A binder to this face of the exosome component Rrp42, from an unclassified Micrarchaeota archaeon, had to solve a mixed chemical problem: cover exposed leucines and prolines while satisfying the acidic side chains and backbone groups among them. Nothing was assayed, so every structure and every effect on binding here is a model's prediction.

Target: MISMVLILDKIKAEEVKALAAKGERLDGRGFKDYRDIKVDVRPLQNPEGSAMAHFGDTKVLVGVKVDLVKPFADRPTDGVISVNCEFTPLAHPAFEPGPPKEESIELARVVDRAIRSAEVLPLAKLGENPTEDGRVLGVYVDVYPLDHNGNLTDAASLAAMCALKNTIVPKIEGDLLIRGEDGGKLPLQRQATTCSFEVVSGNIFVDATDIEEIASYGRVSIGVTDDGFLCAGQKSGAAGISRDKLLELADLALENRKFLFSKI

Starting nanobody: QVQLVESGGGLVQPGGSLRLSCAASGFTDDFPFYYWVRQAPGKGPEWLSHMFAEVDYIKYTDSVKGRFTISRDNAKNTLYLQMNSLKPDDTAVYYCVARLFLLGHQYYWGQGTQVTVSS

Folding the sequences together gives this model.
């Protein structure tokens, strides 16, 4: 099973590298072009917030639950944000049910870091009105890649931001959350997302497909805010990135943010 | 308490059809992903299909595409697997599996129902 699929993917990845050297992509896009992006707002009824992002054939579902939780002992006046990711069976041949795997943990970490570094949702605001029994707001973000065709990072980040933006906090009366009653929106300070770039044959691809990611020997993901700041950076893979190239990618991320945020 | 109960298995000739049912109960404020999984003798589990009805999301593994159809009756909270053009290789115990969305990321399995395809 695995070896046949991997061989075909490796053959396609070599074609991608050859096309990239000629200034082309397998699907005909320009190097800086995104696939068709669509974000469905609140597709789920039960969670306090939800969104589904489509980047071409990549689909990521995010749900947001709000609850009352005991704060961490070392941060008794801060609320809690938790980001988890679970790959569903059949979303990709490499995904199997079971304990969280390194890839899902890393995706959750990237989404979490973008939210925290941009202070999208300041923890002090979540903890400023504790219940009588000392509980604070906990915001739980679950990321579900449903169809993986590359660039899960940006699809997950955009869906998470949309879900947070459209979360309705339940009304709090005493020590109880009254689910179904509108207690207002999350106290969002700004919006954040990521812009990811793959290095293929010395060229920079925006919004890579899964085959292009296999062909890539380096990734740079840059967190950006709607008000024009850089809030996170992550580099992976063997490719060296010059200072000038990194500054170029930062400029491109700032440019691309307007398009991405227009989708939510 | 979450409970999944499969039914509809049995003996069928090659080329025949069979419809499996899965009665689901105990889901209160959660909404699950549903799956059909089969396990043939001496083989590992094979995830055949899944659905998340609230967003109209359905996928099939290649070995059953075009022959098997997953569906759900929301009023009865019952999941179905329609199996057509059955082959001896489809002989297995078939399980209904559910996974809760948000908090409590565990999988719940039914007891399974035997499907035997032979002449």
């Amino acid at each position: 099973m695995i070896s046949m699929v991997l061989i075909l993917d490796k053959i396609k990845a070599e074609e991608v590298k050859a096309l990239a050297a000629k200034g082309e992509r397998l699907d005909g896009r320009g190097f800086k072009d995104y696939r068709d992006i669509k974000v469905d707002v609140r597709p789920l009824q039960n969670p306090e917030g939800s969104a589904m992002a489509h980047f071409g054939d990549t689909k990521v579902l995010v749900g947001v639950k709000v609850d009352l939780v005991k704060p961490f002992a070392d941060r008794p006046t801060d609320g809690v944000i938790s980001v988890n990711c679970e790959f569903t069976p059949l979303a990709h041949p490499a995904f199997e049910p079971g304990p969280p795997k390194e890839e899902s943990i890393e995706l959750a970490r990237v989404v979490d870091r973008a939210i925290r570094s941009a202070e999208v949702l300041p923890l002090a605001k979540l903890g400023e009105n504790p219940t009588e029994d000392g509980r604070v707001l906990g915001v739980y973000v679950d990321v579900y890649p449903l169809d993986h065709n590359g660039n899960l990072t940006d699809a997950a980040s955009l869906a998470a931001m949309c879900a947070l933006k459209n979360t309705i906090v339940p009304k709090i009366e005493g020590d109880l959350l009254i689910r179904g009653e509108d207690g207002g929106k999350l106290p969002l300070q700004r919006q954040a997302t990521t812009c990811s770039f793959e290095v293929v044959s010395g060229n920079i691809f925006v919004d890579a497909t899964d085959i292009e990611e296999i062909a890539s020997y380096g990734r740079v993901s840059i967190g950006v805010t709607d008000d024009g700041f850089l809030c996170a950076g992550q580099k992976s893979g063997a490719a060296g990135i010059s200072r000038d190239k990194l500054l170029e990618l930062a400029d491109l991320a700032l440019e691309n943010r307007k398009f991405l945020f227009s989708k939510i | 308490q979450v409970q999944l109960v499969e039914s509809g298995g049995g003996l069928v000739q090659p080329g025949g059809s069979l419809r499996l049912s899965c009665a689901a109960s105990g889901f209160t404020d959660d909404f699950p992903f549903y799956y059909w999984v089969r396990q043939a003798p001496g083989k590992g589990p094979e995830w055949l299909s899944h659905m998340f009805a609230e967003v109209d999301y359905i996928k099939y593994t290649d070995s059953v595409k075009g022959r098997f159809t997953i569906s759900r009756d929301n009023a009865k909270n019952t999941l179905y697997l329609q199996m057509n053009s059955l082959k001896p290789d489809d002989t297995a115990v078939y399980y209904c599996v559910a996974r809760l969305f948000l908090l409590g990321h565990q999988y719940y399995w039914g007891q399974g129902t035997q499907v035997t395809v032979s002449s």

Both chains are numbered sequentially, with no antibody scheme, and all mutations are in the binder.

With E54Q/R99K, the first step, predicted binding improved, and this became the best design so far. In CDR2, Q54 still lay against target L44 but gave up a hydrogen bond to the Q45 backbone. In CDR3, K99 kept arginine's salt bridge to target E86 while letting go of Y144. Those losses do not explain the gain, and neither mutation was tried alone.

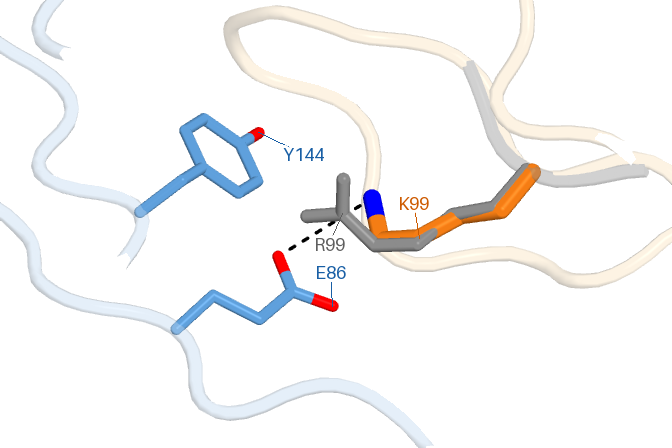
R99K near target E86 and Y144, with the old side chain gray, the new one orange and target residues blue. In every panel, a dashed line is a polar contact in that particular model; some don't hold up in repeat predictions, and the text doesn't count them.

H105N left the modelled affinity about level and was not kept. At this CDR3 position, histidine and asparagine alike only grazed target E86, so there was little to lose.

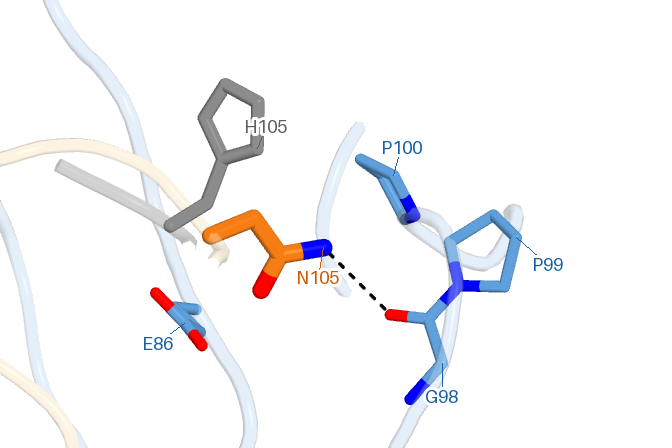
H105N with target E86, G98, P99 and P100.

Through F101L/L102Q, predicted affinity fell sharply, and the complex could no longer be placed reliably. In CDR3, F101 had nestled among target L44, P47, L61, G63 and Y144. L102 had covered P47, G63, K65 and D142, its backbone hydrogen-bonding to Y144. Shrinking one side chain and making the other polar probably undid a hydrophobic anchor.

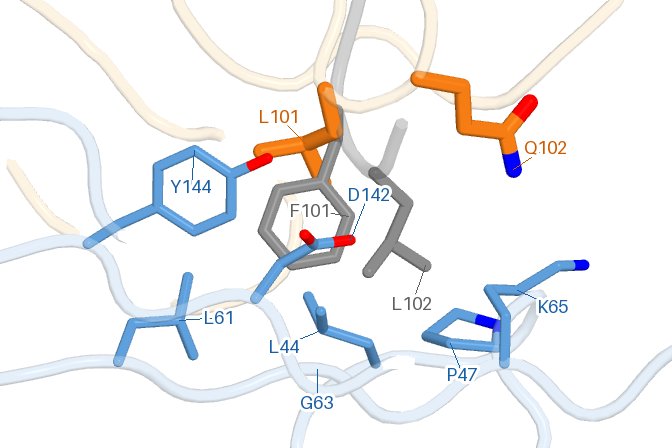
F101L/L102Q with target L44, P47, L61, G63, K65, D142 and Y144.

Carrying K59Y, the binder was predicted to bind far less readily. This CDR2 lysine had rested on target L90 and formed a salt bridge with D147. Tyrosine only brushed L90, and binder L102 lost its backbone bond to target Y144. As a lone mutation, it argued strongly for a positive charge facing D147.

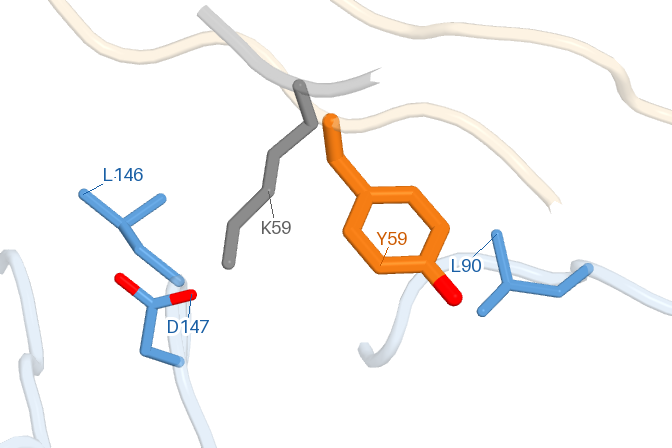
K59Y with target L90, L146 and D147.

Y57F/L102D was a large computed regression, leaving no trustworthy binding pose. Y57, in CDR2, had packed against target L146 and hydrogen-bonded to its backbone, which phenylalanine's side chain cannot do. Aspartate at 102 brought a negative charge to a largely nonpolar patch beside target D142. Either could have been responsible.

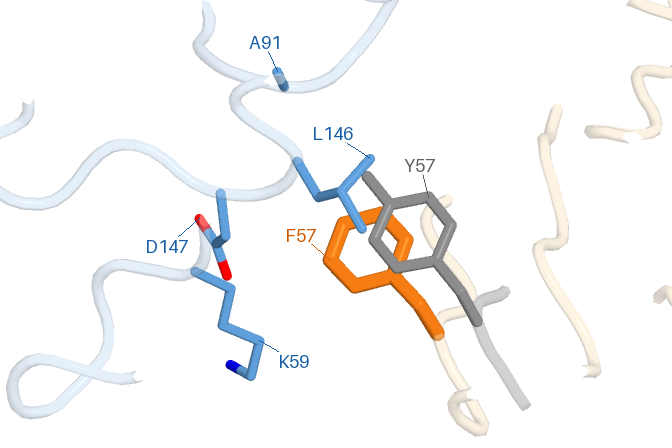
Y57F with target K59, A91, L146 and D147.

With F31D/Y57W, predicted binding held steady, and the pair was set aside. D31, in CDR1, gave up phenylalanine's contacts with target N46 and P47. W57 preserved both the packing and the backbone bond at target L146 and also reached A91, suggesting that another aromatic hydrogen-bond donor could stand in for tyrosine.

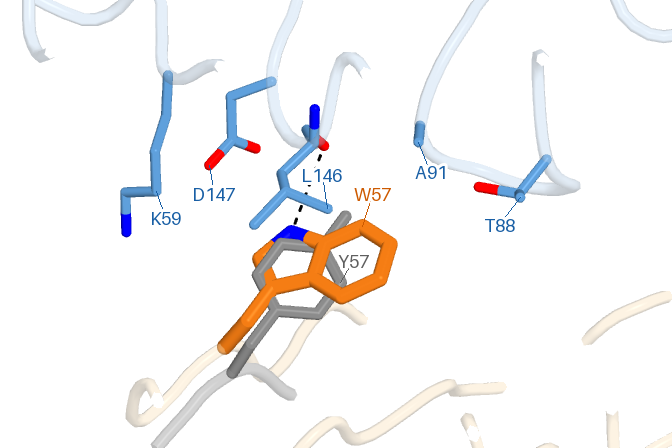
Y57W with target K59, T88, A91, L146 and D147.

D29R/Y57I made the binder a weaker predicted partner than the best design so far. In CDR1, position 29 lost its backbone hydrogen bond to target N46. I57 packed against the target's M52, K59 and L146 but could not donate to the L146 backbone. That fitted a preference for a donor at 57, though D29R may have contributed.

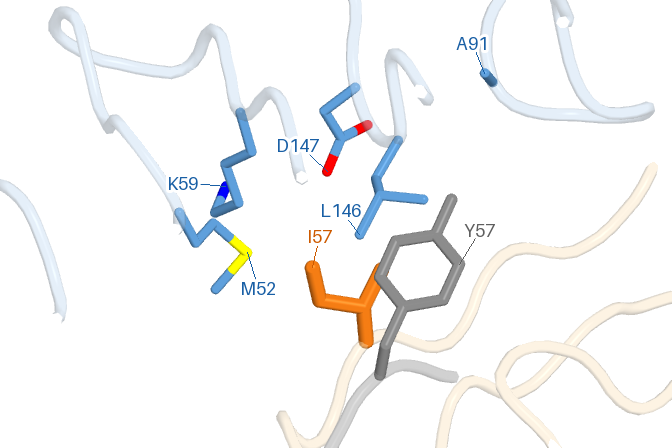
Y57I with target M52, K59, A91, L146 and D147.

When Y35F/L102V was introduced, modelled affinity dropped steeply. F35, in CDR1, sat on target P89 as tyrosine had. The shorter, β-branched V102 kept only target K65, losing P47, G63, D142 and the backbone bond to Y144. This pointed to leucine's reach mattering as well as its hydrophobicity, although 102 was never changed alone.

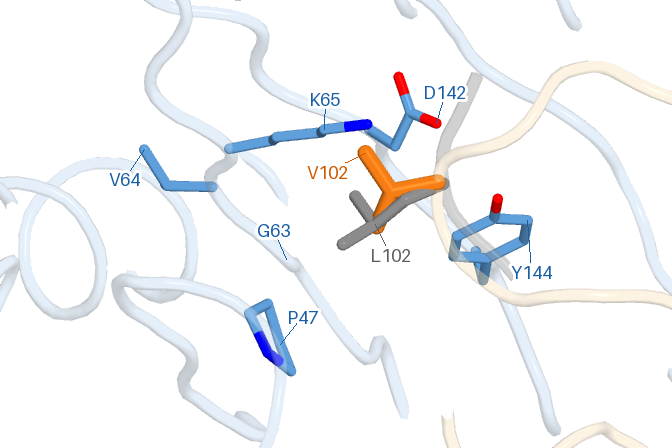
L102V with target P47, G63, V64, K65, D142 and Y144.

Bearing F33Y/H105F, the binder was expected to bind much less readily. Y33, in CDR1, retained target T88 and Y144 and added L146, while F105 packed against E86. Elsewhere, contacts shifted, with binder F101 slipping off target L61. Burying a hydroxyl, or pressing a nonpolar ring against a carboxylate, may have been costly, but the contacts did not settle it.

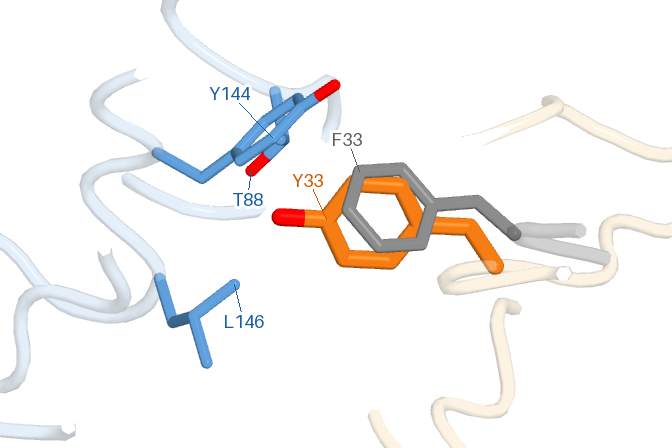
F33Y with target T88, Y144 and L146.

D30T/G104R improved on the best design so far in the prediction, and replaced it. Position 30, in CDR1, went from grazing target N46 to no lasting contact. In CDR3, where glycine had hardly reached target E86, R104 hydrogen-bonded to the side chain and backbone of S82, lay against N84 and D142, and formed a salt bridge with D142. Binder H105 also gained a backbone bond to target E86 and packing on P100. A long cation suits these polar, acidic strands and was the likelier cause, though it was not isolated.

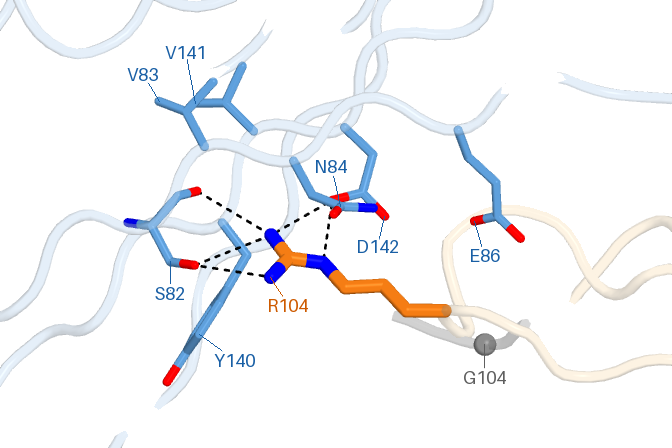
G104R with target S82, V83, N84, E86, Y140, V141 and D142.

With T28S/F31D, computed binding stayed about the same, and neither mutation was retained. CDR1 position 28 made no persistent contact with either side chain, and D31 dropped phenylalanine's packing on target N46. That contact again seemed dispensable.

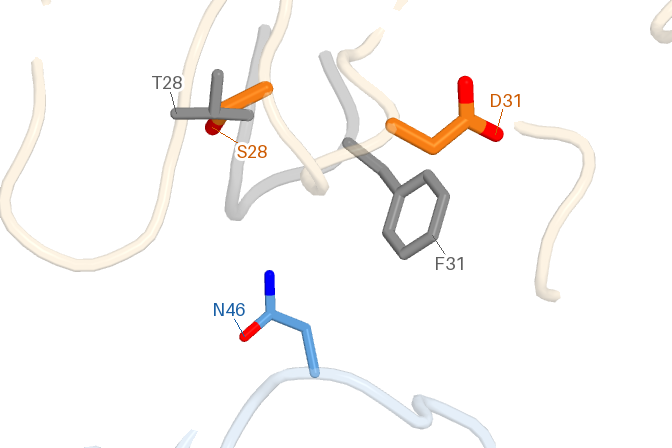
F31D/T28S with target N46.

L103E strengthened predicted binding and was carried forward. In CDR3, leucine had only skimmed target Y144, and glutamate only skimmed Y144 and E86, so direct contacts did not explain the gain. A charged residue may simply have suited this poorly buried position better.

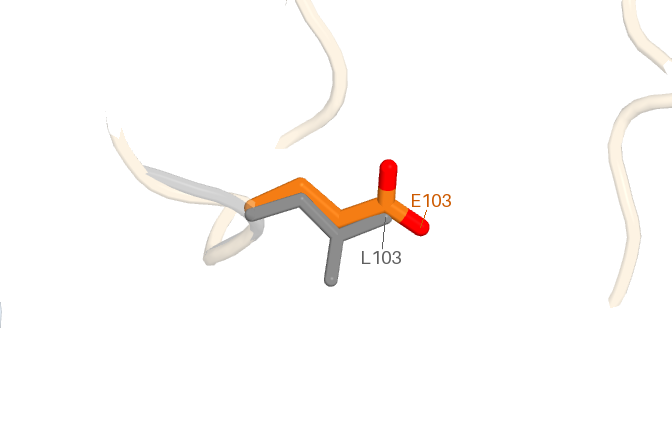
L103E, with no target residue near enough to be drawn.

Through D29I/F31D, the modelled affinity barely moved, and the best design so far stood. Binder D29 had been glancing off target N46 and F31 packing on it, and neither replacement held a contact. This edge of CDR1 appeared to contribute little.

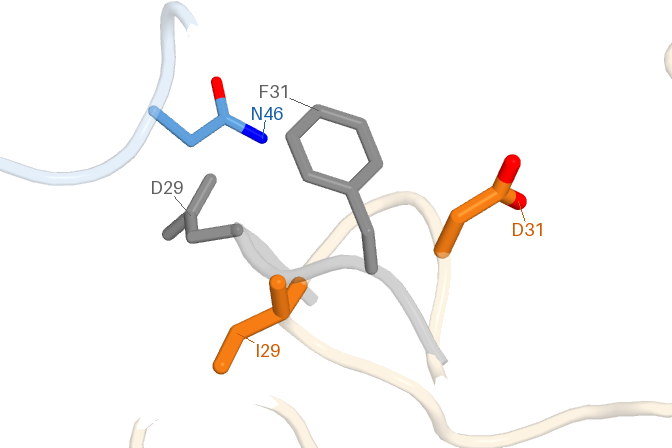
D29I/F31D with target N46.

With D29I/H105G, the binder was predicted to bind less readily. I29 again lost a marginal contact with target N46. G105 kept the backbone bond to target E86 but had no side chain to lay on P100. Since D29I had just been tolerated in another pair, suspicion fell on the glycine, which may also have loosened CDR3.

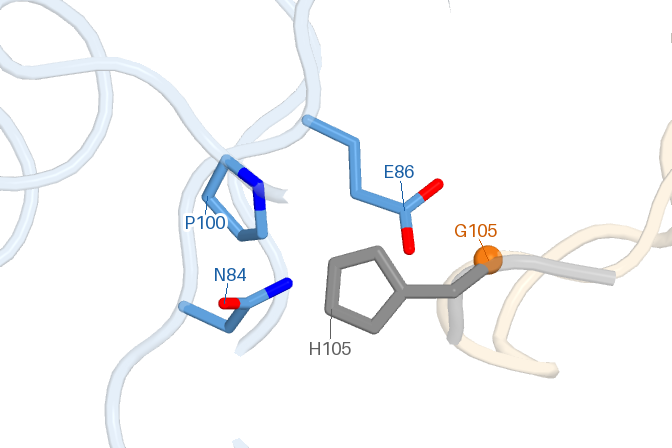
H105G with target N84, E86 and P100.

T28S alone brought no real computed change and was not adopted. Neither threonine nor serine engaged the target steadily, so the missing methyl group evidently mattered little.

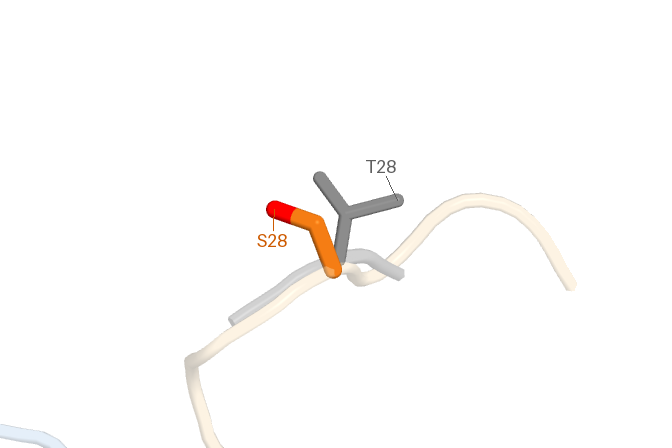
T28S, with no target residue near enough to be drawn.

With I58T/H105G, predicted binding weakened. CDR2 position 58 had no stable target contact before or after. G105 once more kept its backbone bond to target E86 and lost P100, and binder H50 let go of target P89 and L90. The recurrence suggested that, with R104 in place, a side chain at 105 was useful, though glycine was never tested alone.

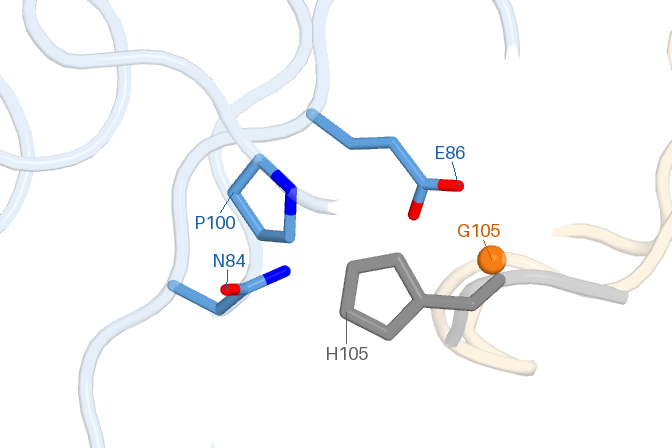
H105G with target N84, E86 and P100.

The best design overall carried D30T/E54Q/R99K/L103E/G104R. It was predicted to bind far better than the start, with a confidently modelled interface.

Final nanobody: QVQLVESGGGLVQPGGSLRLSCAASGFTDTFPFYYWVRQAPGKGPEWLSHMFAQVDYIKYTDSVKGRFTISRDNAKNTLYLQMNSLKPDDTAVYYCVAKLFLERHQYYWGQGTQVTVSS

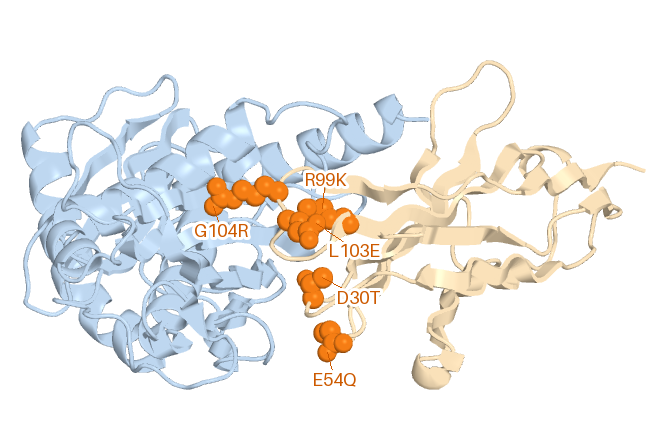
The final complex, with the target pale blue, the binder pale orange and side chains that differ from the start as orange spheres.

The predictions favored a hydrophobic centre ringed by well-placed polar groups. Binder F101 and L102 covered the target's L44, P47, L61 and G63 and held Y144, and every pair that made either smaller or more polar fared much worse. Binder F33 also lay on target Y144, while Y35, W47 and H50 covered the loop around P89. Around this centre, the models favored cations facing the target's acids: K59 at D147, K99 at E86 and R104 at D142. Binder position 57 seemed to want an aromatic donor, tyrosine or tryptophan, for the backbone of target L146, and 103 preferred glutamate to leucine. At 105, histidine served well against target P100, whereas designs carrying glycine or phenylalanine there fared worse. Binder positions 28 to 31 looked the most forgiving. The clearest things to avoid were removing the charge at 59 and disturbing the F101 and L102 pair.